# Shaping a nanobody against a SufE family protein

The target, a SufE family protein from Ferrovibrio: MSEADIRAVQDEIIEDFGTFDDWMDRYRFLIDLGRGLPPYPDELRTDDWRVKGCINRAWLHGEARDGRVYYQASSESEIVAGLIALLLKVYSGRTPQEIVDTPPEFLQKIGVWENITSNRINGLNGMIALIQAVAKAELKAA

The starting nanobody (VHH): DVQLQESGGGLVQAGGSLRLSCAASGSFDDHTVVGWWRQAPGKEREFVARILTGSDTYLADSVKGRFTISIDSAENTLALQMNRLKPEDTAVYYCFALGLEKYWGQGTQVTVSS

The site was mostly helical, with the target's hydrophobic F20, F29 and L33 set among acidic residues and the basic R28, R35 and K89. The nanobody met it with its three CDR loops and part of its framework. Residues are numbered sequentially along each chain, without an antibody numbering scheme.

All structures were modeled, and every statement about binding is a prediction from them, not a measurement. Each design was built on and compared with the best so far, called the reference, which was initially the starting nanobody.

## CDR2 and its partner loops

The first design, L52I+L98Y, was predicted to bind far more weakly. In the reference, the binder's L52 in CDR2 lay against the target's F20 and D25, and L98 in CDR3 against D16 and F29. The variant could not be placed reliably, so its contacts offered no explanation.

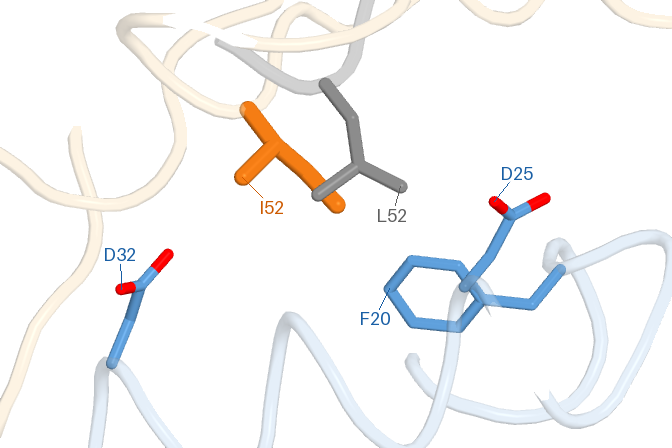
L52I near the target's F20, D25 and D32, with the old side chain gray, the new one orange and target residues blue. The close-ups each come from a single predicted structure, whose polar contacts are dashed; the text counts only contacts that most of the models share.

L52E+E101F was also expected to hurt badly. It put an acid where leucine had touched the target's F20 and D25, and removed the binder's E101 salt bridge to K89. Charge repulsion may have contributed, although no dependable pose emerged to show it.

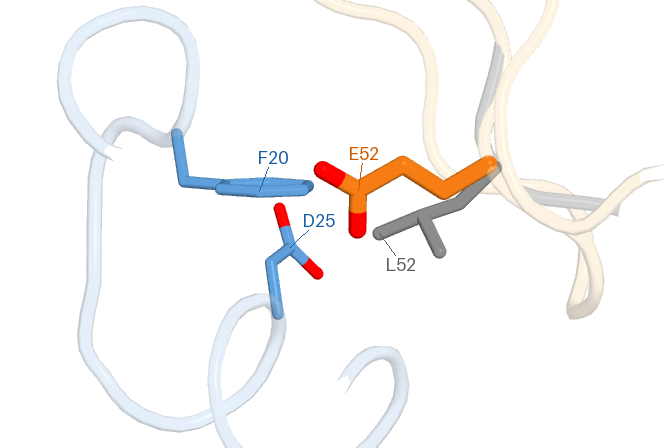
L52E laid onto the reference pose, beside the target's F20 and D25.

With Y58R+L98Y, predicted binding was weaker. The binder's Y58 had rested on the target's D21, and L98 on D16 and F29. The new arrangement was uncertain, and neither replacement could be blamed alone.

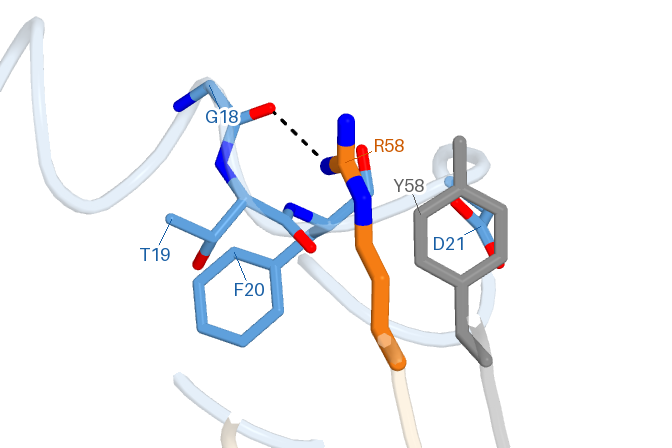
Y58R alongside the target's G18, T19, F20 and D21.

T32S+Y58E made predicted binding much weaker. The binder's T32, in CDR1, had touched the target's F29 and D32. No trustworthy pose was found, but a glutamate at position 58 would plausibly repel the target's D21.

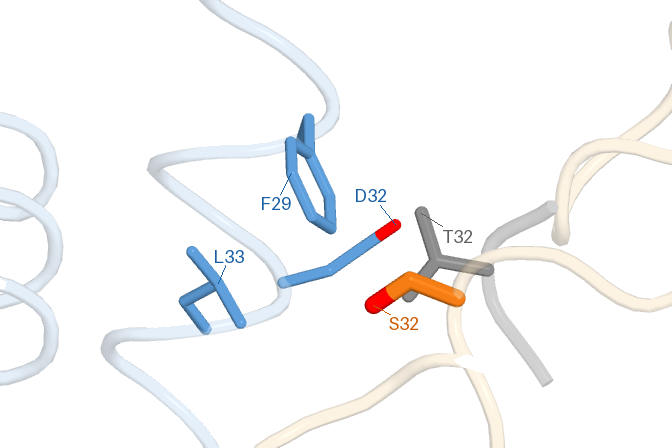
T32S with the target's F29, D32 and L33.

T32L+Y58H left predicted binding about the same. Leucine kept threonine's contacts with the target's F29 and D32 and also reached L33, while histidine stayed against D21 and hydrogen-bonded to it. These additions brought no clear benefit, so the starting nanobody remained the reference.

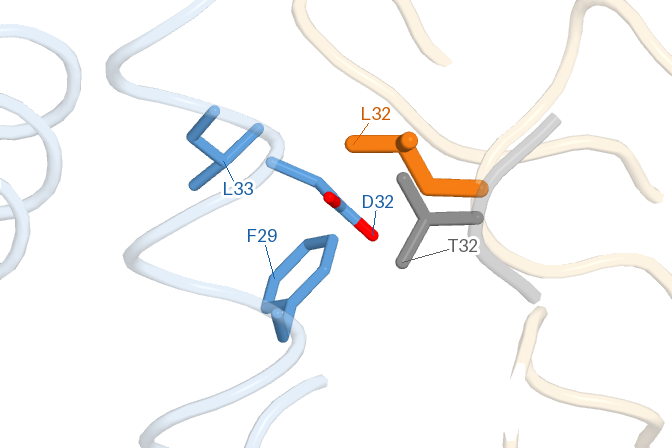
T32L beside the target's F29, D32 and L33.

## The loops around the target's F29, L33 and K89

T32A+L100G was predicted to bind far more weakly. Both replacements shortened side chains: the binder's T32 had met the target's F29 and D32, while L100 had covered L33 and hydrogen-bonded to K89 through its backbone. Lost packing was a reasonable suspect, though the variant's placement was unresolved.

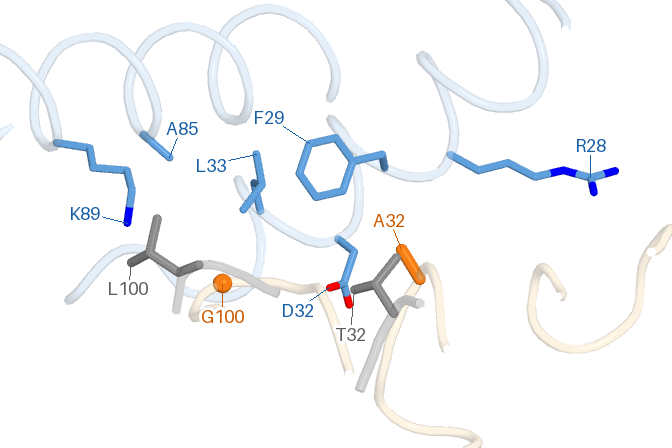
T32A and L100G among the target's F29, D32, L33, A85 and K89.

L98Y+G99S was expected to hurt considerably. The binder's G99 had only grazed the target's F29 and L33, next to where L98 met D16 and F29. Larger side chains may have crowded this stretch of CDR3, but the model was too uncertain to tell.

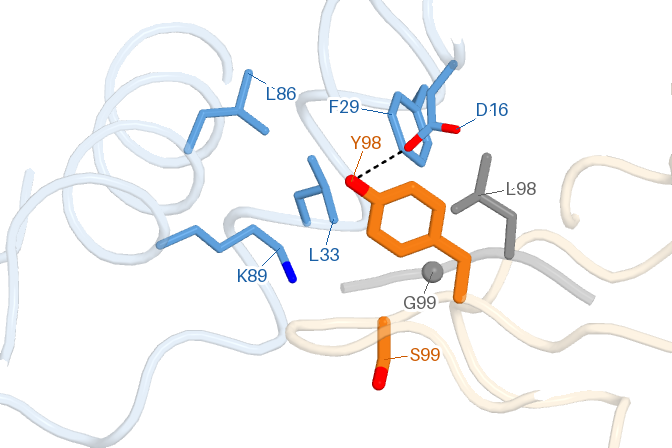
L98Y and G99S near the target's D16, F29, L33 and K89.

For Y58R+E101T, predicted binding was essentially unchanged. Arginine formed a salt bridge with the target's D21 and a hydrogen bond to the G18 backbone. However, the binder's T101 made no lasting contact in place of the bridge to K89, and its R50 lost a bridge to D25. Gains and losses may have canceled, and the design was not kept.

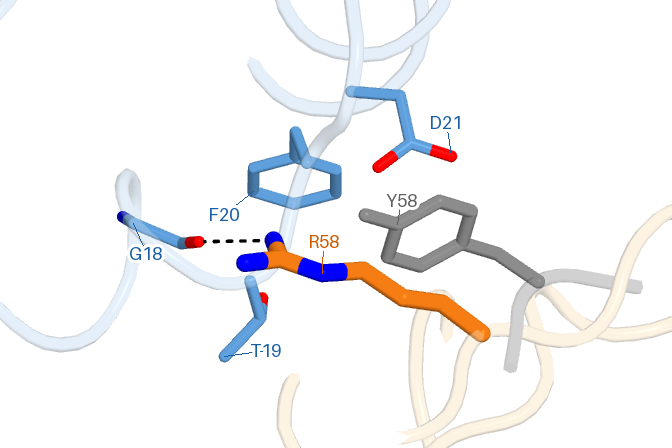
Y58R with the target's stretch from G18 to D21.

Predicted binding fell sharply with V33I+L100M. The binder's V33 had nestled against the target's F20 and F29, and L100 against L33. Both replacements stayed hydrophobic, suggesting that shape mattered, but there was no reliable pose to confirm this.

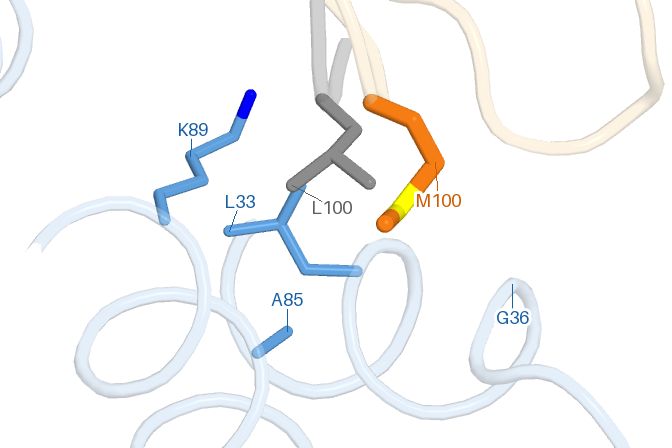
L100M near the target's L33, G36, A85 and K89.

## CDR2 along the target's D21, D25 and R28

G54E+Y58T was predicted to bind much more weakly. The binder's G54 had merely brushed the target's R28, and Y58 had leaned on D21. Losing glycine's flexibility or tyrosine's reach might have mattered, but the new contacts could not be determined.

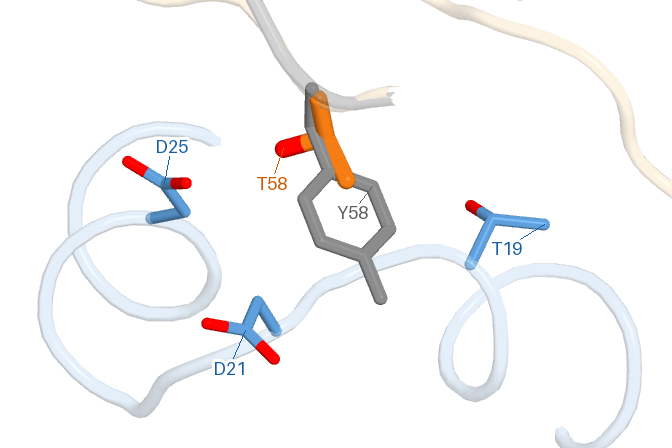
Y58T laid onto the reference pose, near the target's T19, D21 and D25.

T53R+Y58R was predicted to bind far more tightly and became the reference. The binder's R58 paired with the target's D21 and hydrogen-bonded to the F20 backbone, a good chemical match for an acidic loop. Its R53 lay against the target's R28 despite their like charges, where threonine had hardly reached. The binder's R50 again lost its bridge to D25. Since Y58R had brought no gain with other partners, the benefit may have depended on R53, on retaining L98 and E101, or on both.

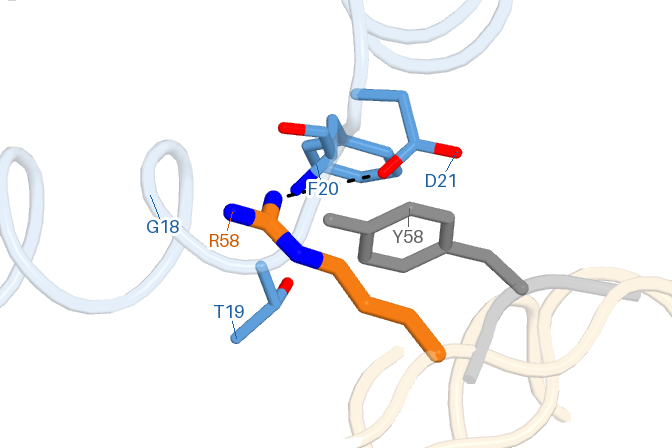
Y58R beside the target's G18, T19, F20 and D21.

Adding F28L+L52F strengthened predicted binding further, and both replacements were carried forward. The binder's F52 kept leucine's contacts with the target's F20 and D25 and extended to R28 and F29, while its V33 regained a contact with F29. Binder position 28 had no persistent contact before or after. The broader aromatic surface was thus the likelier cause, though it was not tested alone here.

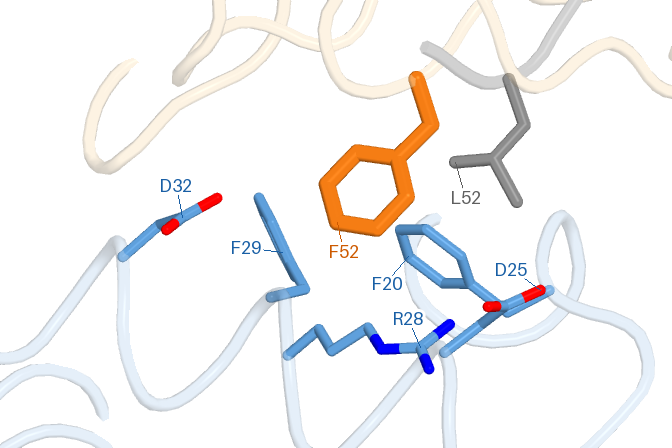
L52F among the target's F20, D25, R28, F29 and D32.

## The charged end of CDR3

E101I+K102N was expected to hurt. The binder's E101 had formed a salt bridge with the target's K89, and K102 had done so with E12 and D16. Isoleucine scarcely reached K89, and asparagine offered the acids only hydrogen bonds. The binder's L98 also slipped off F29. Neutral side chains seemed a poor substitute for this charged pair.

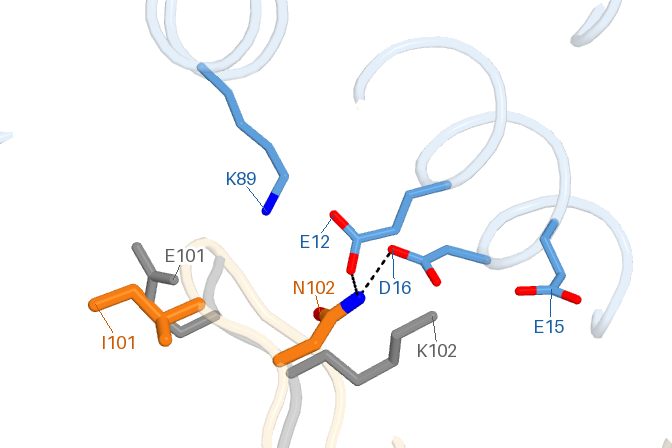
E101I and K102N with the target's E12, E15, D16 and K89.

## The target's aromatic patch and its acidic rim

With F52M+L98F, predicted binding was far weaker. Methionine held on to the target's F20 but gave up D25, R28 and F29, and the binder's neighboring R53 came away from R28. The new F98 added F20 to leucine's contacts with D16 and F29, apparently without making up the loss.

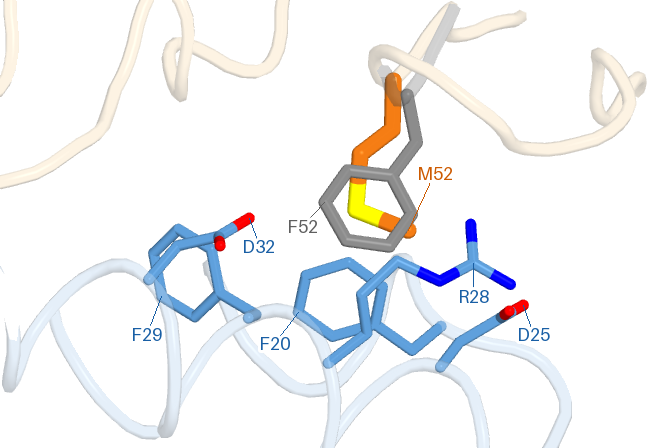
F52M near the target's F20, D25, R28 and F29.

T32S+D56N was expected to help, and this design became the reference. The binder's D56 had sat close to the target's D25, and asparagine turned that likely repulsion into a hydrogen bond. The binder's T32 had by now lost steady contact, whereas serine touched the target's F29 and hydrogen-bonded to D32. Either replacement could have contributed. T32S had fared poorly alongside Y58E, a reminder that a pair's outcome need not belong to both members.

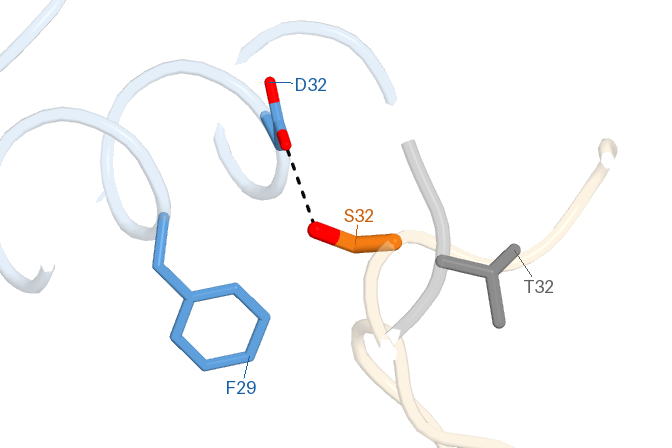
T32S next to the target's F29 and D32.

F52L+R53K greatly weakened predicted binding. Leucine no longer reached the target's F29. In the reference, the binder's R53 had lain along R28, hydrogen-bonded to its backbone and formed a salt bridge with D32, whereas lysine only skimmed those residues. The binder's N56 also lost its bond to D25. Positive charge alone seemed unable to reproduce arginine's contacts.

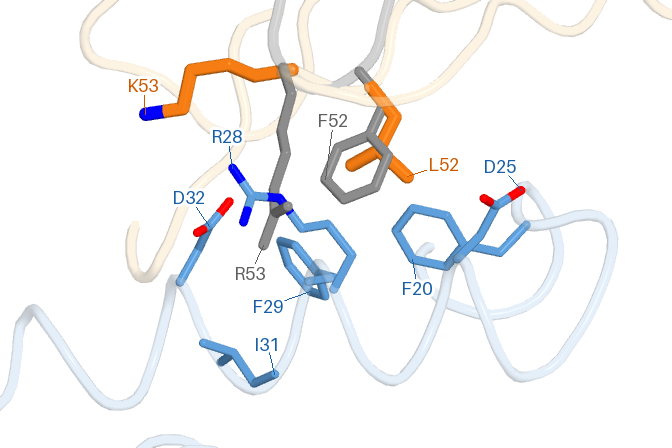
F52L and R53K among the target's F20, D25, R28, F29 and D32.

V33W+E101Y was predicted to bind far more weakly. Tryptophan retained valine's contact with the target's F20 but lost F29, and tyrosine rested on K89 without glutamate's salt bridge. The binder's S32 also lost its packing against F29 and D32, suggesting that the bulky tryptophan displaced its neighbor.

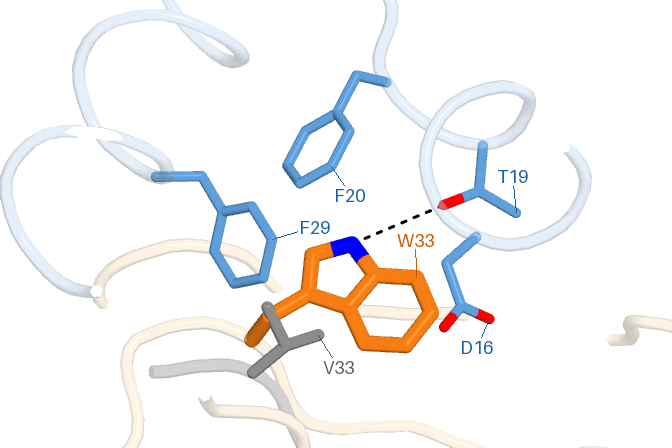
V33W beside the target's D16, T19, F20 and F29.

## The interface as a whole

The best design carried F28L+T32S+L52F+T53R+D56N+Y58R and was predicted to bind far more tightly than the start, with a confidently modeled interface.

Its sequence: DVQLQESGGGLVQAGGSLRLSCAASGSLDDHSVVGWWRQAPGKEREFVARIFRGSNTRLADSVKGRFTISIDSAENTLALQMNRLKPEDTAVYYCFALGLEKYWGQGTQVTVSS

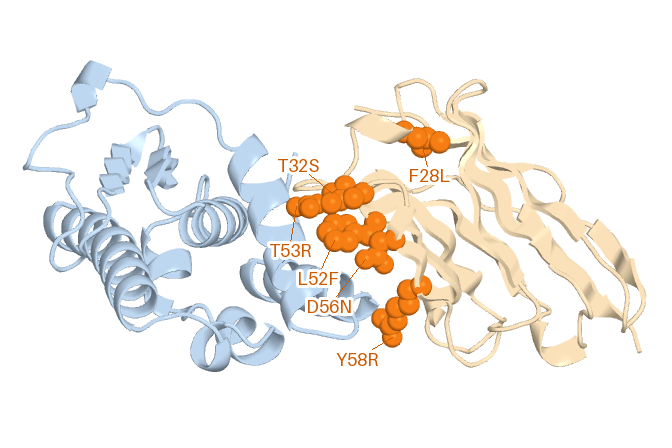
The final complex, with the target pale blue, the binder pale orange and side chains that differ from the start as orange spheres.

The predictions favored a hydrophobic center over the target's F20 and F29, with an aromatic ring at binder position 52, a compact valine at 33 and leucine at 98. Nearby, the binder's L100 lay against A85, and its framework W37 and F47 covered T19.

Around that center, they favored complementary polar side chains: arginines at binder positions 53 and 58 for the target's D32 and D21, serine at 32 for D32, and neutral asparagine at 56 for D25. In CDR3, they preferred an acid at 101 opposite the target's K89 and lysine at 102 opposite E15 and D16.

Because replacements came in pairs, the cautions are inferences. The predictions argued against acids at binder positions 52, 56 and 58, extra bulk at 33, aromatic rings at 98, exchanging L100 for glycine or methionine, and neutralizing 101 and 102 together.